Q: The target is an addiction module antidote protein from Pseudomonadota: MSKNTAMLADFDPAEYLDTPEAIQAYLDEAVASGDAAFISQSLGVIARAKGMTELAEQTGLSREALYRTLSQKGNPNFKGFMAIISALGISLKLNVHA

The starting minibinder is: SASELMDTFVDLTNRSKKAKTLKEAEELEKKLEKLIKDLKAAGLRPALVVAHQAYHELANDKIFSKEIRAVFKSIADKAKAALN

Here is the predicted structure of the unmutated complex.
Amino acid sequence: MSKNTAMLADFDPAEYLDTPEAIQAYLDEAVASGDAAFISQSLGVIARAKGMTELAEQTGLSREALYRTLSQKGNPNFKGFMAIISALGISLKLNVHA
Amino acid sequence: SASELMDTFVDLTNRSKKAKTLKEAEELEKKLEKLIKDLKAAGLRPALVVAHQAYHELANDKIFSKEIRAVFKSIADKAKAALN
């Protein structure tokens, strides 16, 4: 079954993040890039895959604010970032290397 | 940058979904070949996986002519090859 094959619908990479494993792989590569703009944009793709309306409800942010903050030009403050990833079901784990 | 490569991928794929002629599809193929090379060089494997899946689906969508579907299959094959 095609996820986004309607010829009049705009293409969105989010349509291909339909399993937890696909989402995890996408997130891992985004984080590994070390590129904040790409990480923010990638969280936007994940947010659309999981449901932008539900994310807006859980975070208390408008859909418009979420689209802007999770773009390559977006710059969420740290509290906003943490709220968004928490609502997406993402846990942050930081490793300290000697 | 990785973000710019993803934006280009989305843009080119939207244009592919609207392609009406073989010439348009072939012009897009040239741009997508360069993009796939750039995605591989940047290490953006999830983008290559999505590209493979998206163009595989387009290559099987009968709204497109057989000739256009063949171009999309070529693109899908290149994205898959870039993962190896």

A: All structures and effects on binding here are computed, with nothing measured.

Q: The first trial puts leucine in place of the binder's Asn14, glutamine in place of Asp61 and valine in place of Ile63. Asn14, in helix 1, touches the target's Asp10 and Phe11 and hydrogen-bonds to the Phe11 backbone. Of the loop residues, Asp61 has no steady contact and Ile63 meets the target's Met7. How does the bound state respond?

A: It is predicted to be destabilised, so the start remains the incumbent, the best design so far. No reliable pose emerges, and no single mutation can be blamed.

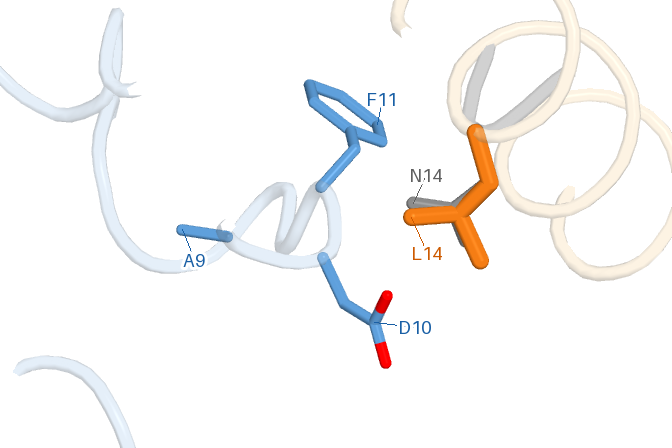
Leucine (orange) in place of Asn14 (gray), overlaid on the earlier pose, with target Ala9, Asp10 and Phe11 (blue). The close-ups each come from a single predicted structure, whose polar contacts are dashed; the text goes by what most predictions agree on, which may be fewer bonds.

Q: How would you categorise isoleucine in place of Val50, which rests against the target's Pro13 and Tyr16 from the binder's helix 3?

A: Affinity-enhancing, by prediction, and it becomes the incumbent. Isoleucine keeps both contacts and reaches the target's Tyr26, so its extra carbon probably fills spare hydrophobic space.

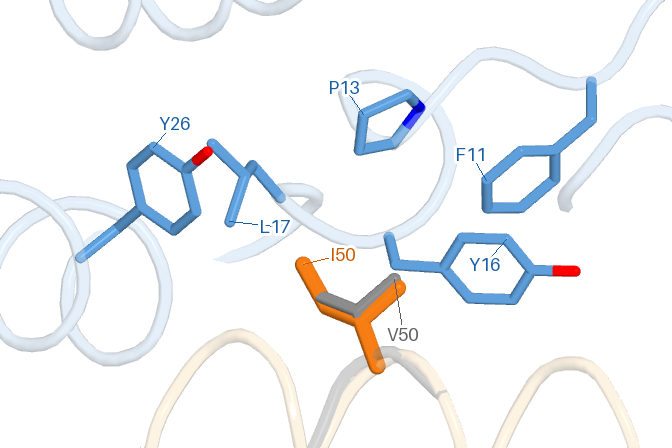
Isoleucine in place of Val50, with target Pro13, Tyr16 and Tyr26.

Q: What does tryptophan in place of Ile50, among those same three target residues, do to binding strength?

A: Predicted strength falls sharply, and isoleucine stays. Tryptophan adds the target's Leu17, but the binder's Glu57 stops leaning on target Tyr16 and its Ser3 switches hydrogen-bond partners. The ring seems too bulky to fit without shifting the binder.

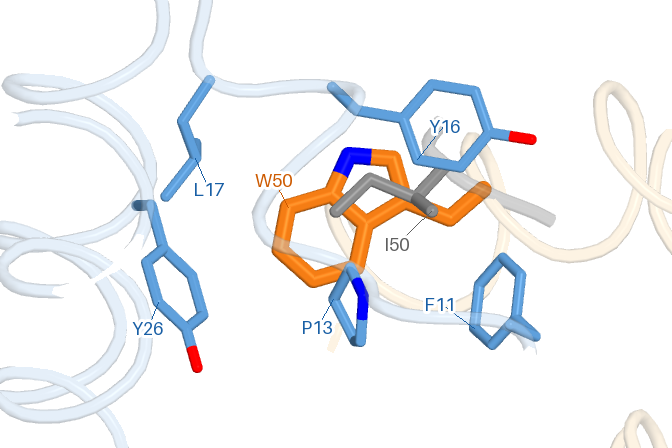
Tryptophan in place of Ile50, with target Pro13, Tyr16, Leu17 and Tyr26.

Q: Could tryptophan in place of Asn14, the backbone partner of target Phe11, give a tighter hold?

A: No, the modelled hold is far looser, so asparagine stays. With no trustworthy pose, crowding by the large ring is only a guess.

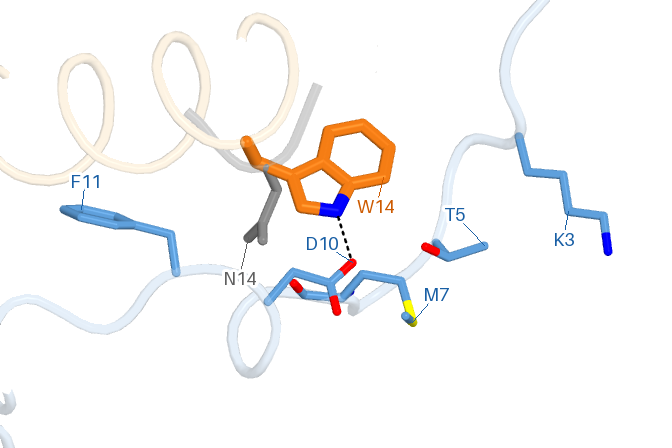
Tryptophan in place of Asn14, with target Met7, Asp10 and Phe11.

Q: In helix 3, Glu57 lies against the target's Tyr16 and hydrogen-bonds to it. How does glutamine in place of Glu57 affect the bound state?

A: The prediction is destabilisation, and the mutation is dropped. Both interactions survive, so contacts don't explain it; losing the negative charge may matter.

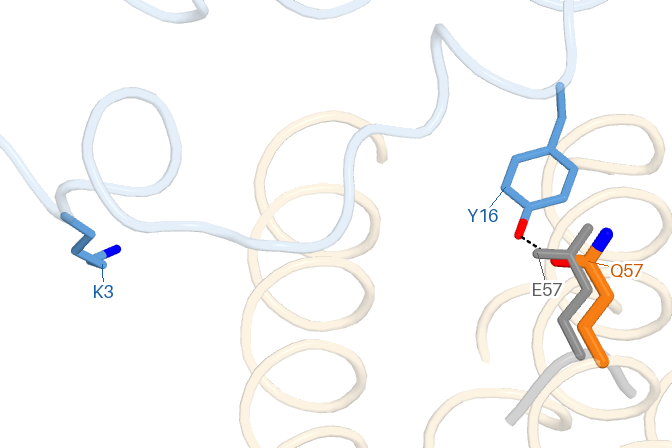
Glutamine in place of Glu57, with target Lys3 and Tyr16.

Q: Pro46, early in helix 3, touches the target's Tyr26 and Glu29. Which category fits leucine in place of Pro46?

A: It enhances predicted affinity and is carried forward. Leucine adds the target's Ala25 and a backbone hydrogen bond to Glu29, while the binder's Ser3 settles against target Ala37 and Phe38. A likely reason is that leucine has the backbone NH that proline lacks.

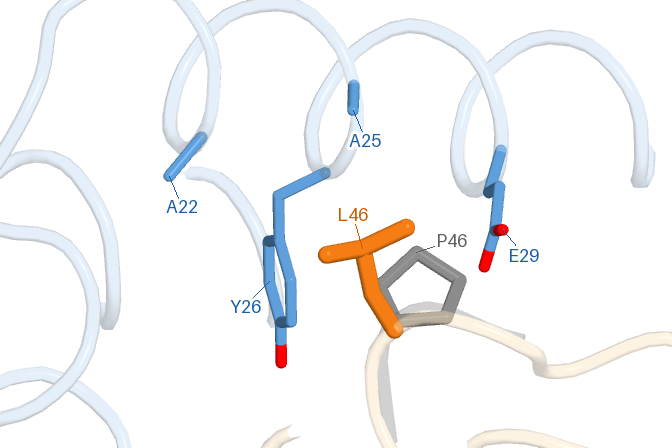
Leucine in place of Pro46, with target Ala25, Tyr26 and Glu29.

Q: Thr13 in helix 1 touches the target's Phe11. What happens to binding strength with isoleucine in place of Thr13?

A: It is expected to decrease, so threonine stays. Isoleucine still meets Phe11, but the binder's Ile50 loses target Pro13, and its Ala54 loses target Phe11 and Tyr16. The larger side chain may prop helix 3 away.

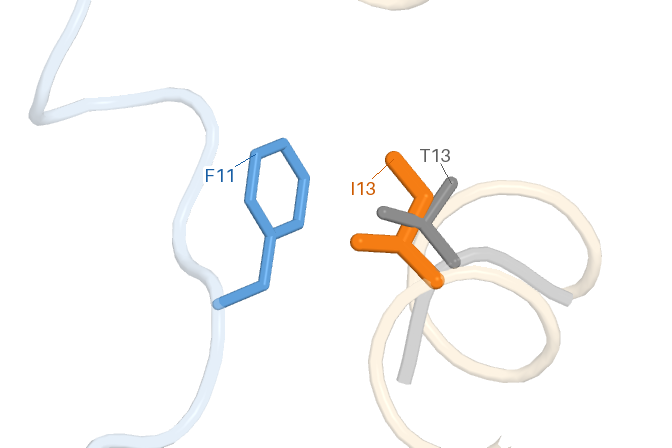
Isoleucine in place of Thr13, with target Phe11.

Q: Could aspartate in place of Glu57, beside the target's Tyr16, tighten the hold?

A: No, the predicted hold stays similar, and glutamate remains. Aspartate keeps the hydrogen bond without lying against the ring. Taken with the glutamine trial, this suggests charge matters more than length here.

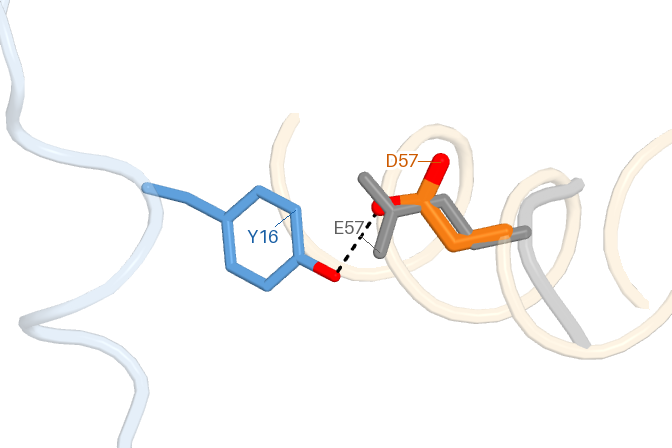
Aspartate in place of Glu57, with target Tyr16.

Q: Ala2 in helix 1 meets the target's Phe38. How would you characterise the bound state with serine in place of Ala2?

A: Essentially unaltered in the model, so the incumbent stands. Serine keeps the contact, and its hydroxyl apparently adds little.

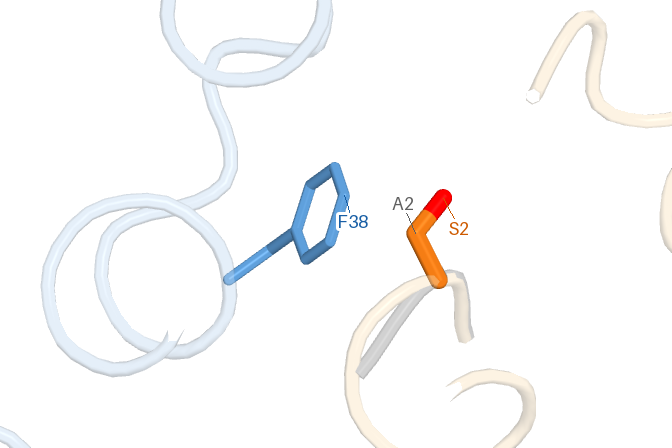
Serine in place of Ala2, with target Phe38.

Q: Lys18 in helix 1 only grazes the target's Asp10. How would you class asparagine in place of Lys18?

A: Affinity-neutral as computed, and not kept. Asparagine has no lasting contact, but there is probably little to lose at this edge.

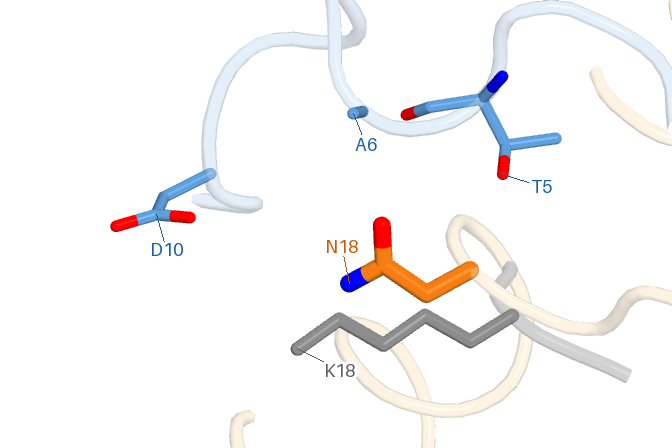
Asparagine in place of Lys18, with target Thr5, Ala6 and Asp10.

Q: The next trial combines phenylalanine in place of Met6, glutamate in place of Leu46 and leucine in place of Ala47. Met6 in helix 1 touches the target's Phe38. In helix 3, Leu46 meets target Ala25, Tyr26 and Glu29, while Ala47 has no steady partner. How does binding strength change?

A: Predicted strength increases, and all three enter the incumbent. Phe6 spans the target's Pro13, Phe38, Gln41 and Val45. Glu46 keeps leucine's contacts, including the backbone hydrogen bond. Leu47 touches target Phe38 and bonds through its backbone to Glu29. Fuller hydrophobic packing plausibly helps, though no mutation can be credited alone.

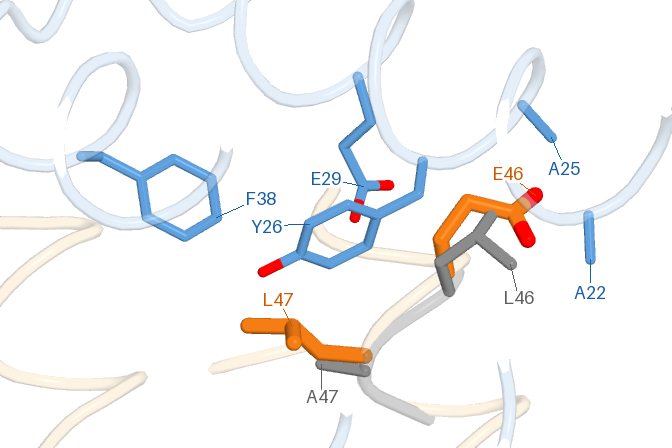
Glutamate in place of Leu46 and leucine in place of Ala47, with target Tyr26, Glu29 and Phe38.

Q: Might arginine in place of Ile63, the loop residue on target Met7, hold more tightly?

A: No, the computed hold is similar, and isoleucine stays. Arginine meets the target's Leu8 instead, seemingly an even trade.

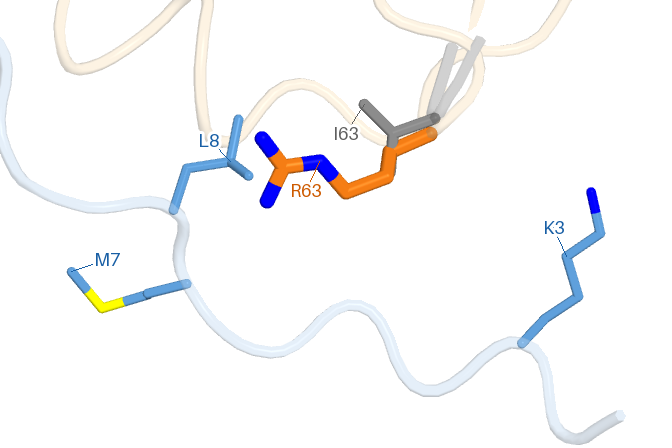
Arginine in place of Ile63, with target Met7 and Leu8.

Q: Phe9 in helix 1 sits against the target's Phe11. What does leucine in place of Phe9 do to the bound state?

A: Its predicted stability is about the same, so the incumbent stands. Leucine only brushes Phe11, but the binder's Ile50 now reaches that ring, perhaps compensating.

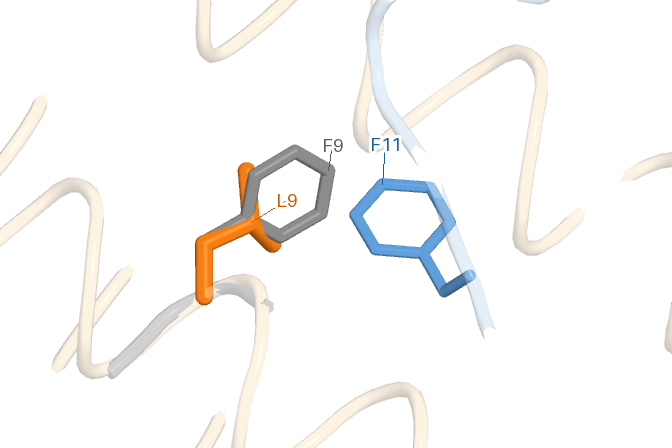
Leucine in place of Phe9, with target Phe11.

Q: Consider leucine in place of Phe6, isoleucine in place of Leu47 and proline in place of Ile50. Between them, the old residues cover a target patch including Pro13, Tyr16, Tyr26 and Phe38. Which category applies?

A: Strongly affinity-reducing, by prediction, and none is kept. Leu6 loses the target's Pro13 and Val45, Ile47 loses target Phe38 and the Glu29 bond, and Pro50 loses target Tyr26. The binder's Glu46 also comes close to the like-charged Glu29. Thinner packing, repulsion and proline's strain on a helix could all contribute.

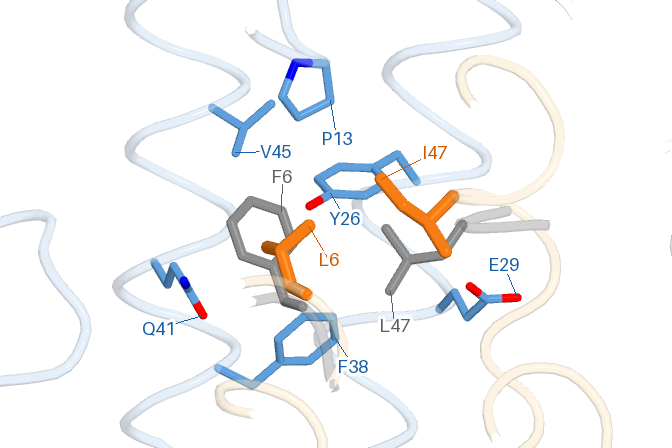
Leucine in place of Phe6 and isoleucine in place of Leu47, with target Pro13, Glu29, Phe38 and Val45.

Q: In this incumbent, Lys18 skims the target's Met7. How does serine in place of Lys18 affect binding strength?

A: Modelled strength is essentially unaffected, and lysine stays. Serine finds no stable partner, again suggesting a peripheral position.

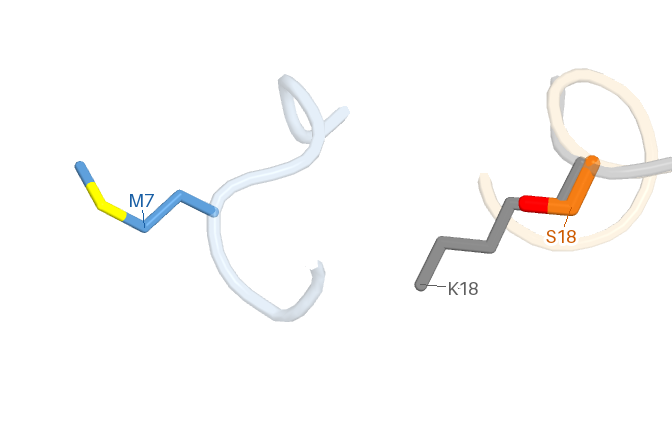
Serine in place of Lys18, with target Met7.

Q: Take arginine in place of Ser1, aspartate in place of Leu47 and aspartate in place of Ala54. Terminal Ser1 grazes target Asp35, Leu47 meets target Glu29 and Phe38, and Ala54 in helix 3 touches target Phe11 and Tyr16. Could these tighten the hold?

A: No, a far looser hold is predicted, and the incumbent stands. There is no dependable pose to interpret. Carboxylates against aromatic rings and near the target's Glu29 are probably costly, but the three effects can't be separated.

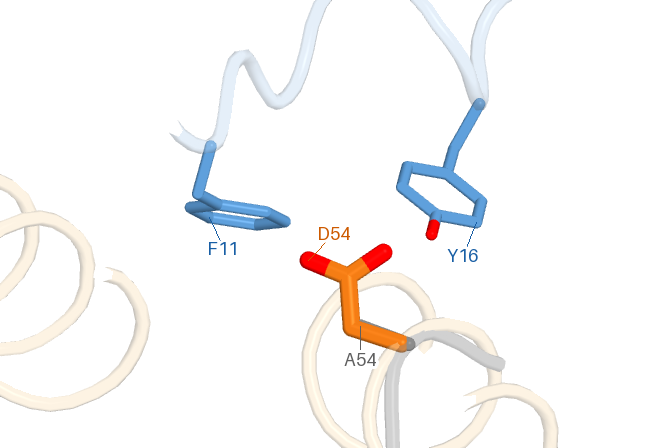
Aspartate in place of Ala54, overlaid on the earlier pose, with target Phe11 and Tyr16.

Q: Helix 1 now gets tyrosine in place of Asp7, leucine in place of Asn14 and glutamate in place of Lys18. Asp7 hydrogen-bonds to target Gln41 and Gln72, Asn14 bonds to the target's Phe11 backbone, and Lys18 brushes target Met7. How does the bound state fare?

A: Its computed stability barely changes, so none is adopted. The hydrogen bonds go, but Tyr7 lies against target Asn4, Met7, Leu8 and Gln41, and Leu14 against target Met7, Asp10 and Phe11. Glu18 has no steady contact. New packing may offset the lost bonds, so leucine at 14 appears tolerable in some settings.

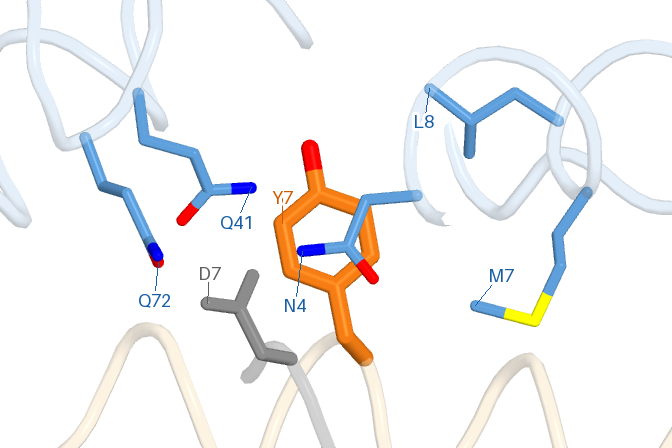
Tyrosine in place of Asp7, with target Asn4, Met7, Leu8, Gln41 and Gln72.

Q: Which design comes out best overall?

A: The one with phenylalanine in place of Met6, glutamate in place of Pro46, leucine in place of Ala47 and isoleucine in place of Val50. It is predicted to bind far better than the start: SASELFDTFVDLTNRSKKAKTLKEAEELEKKLEKLIKDLKAAGLRELLVIAHQAYHELANDKIFSKEIRAVFKSIADKAKAALN

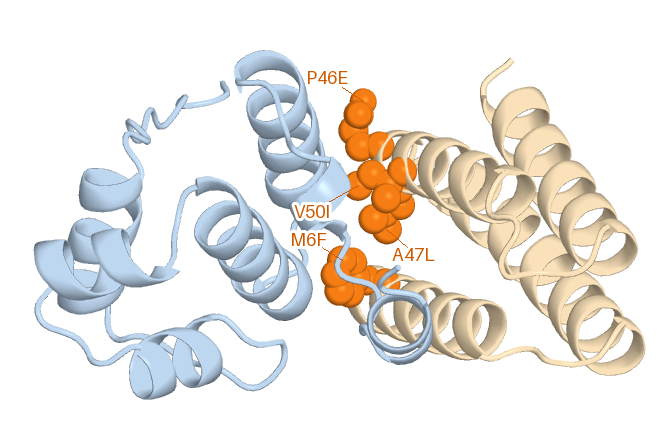
The final complex, with the target pale blue, the binder pale orange and side chains that differ from the start as orange spheres.

Q: What does this target want from a binder?

A: The predictions favor well-fitted hydrophobic side chains over the target's Phe11, Pro13, Tyr16, Tyr26 and Phe38. On the binder, that means isoleucine at 50 and, as part of a set with Glu46, phenylalanine at 6 and leucine at 47. They also favor a backbone at 46 free to hydrogen-bond to target Glu29, an acidic residue at 57 and threonine over isoleucine at 13. The binder's Asp7 and Asn14 supply hydrogen bonds, though packing may substitute, while positions 2, 9, 18 and 63 tolerate the single mutations tried.

They disfavor tryptophan at 14 or 50 and, on the weaker evidence of combined mutations, proline at 50, thinner packing at 6 and 47, and aspartate at 47 or 54.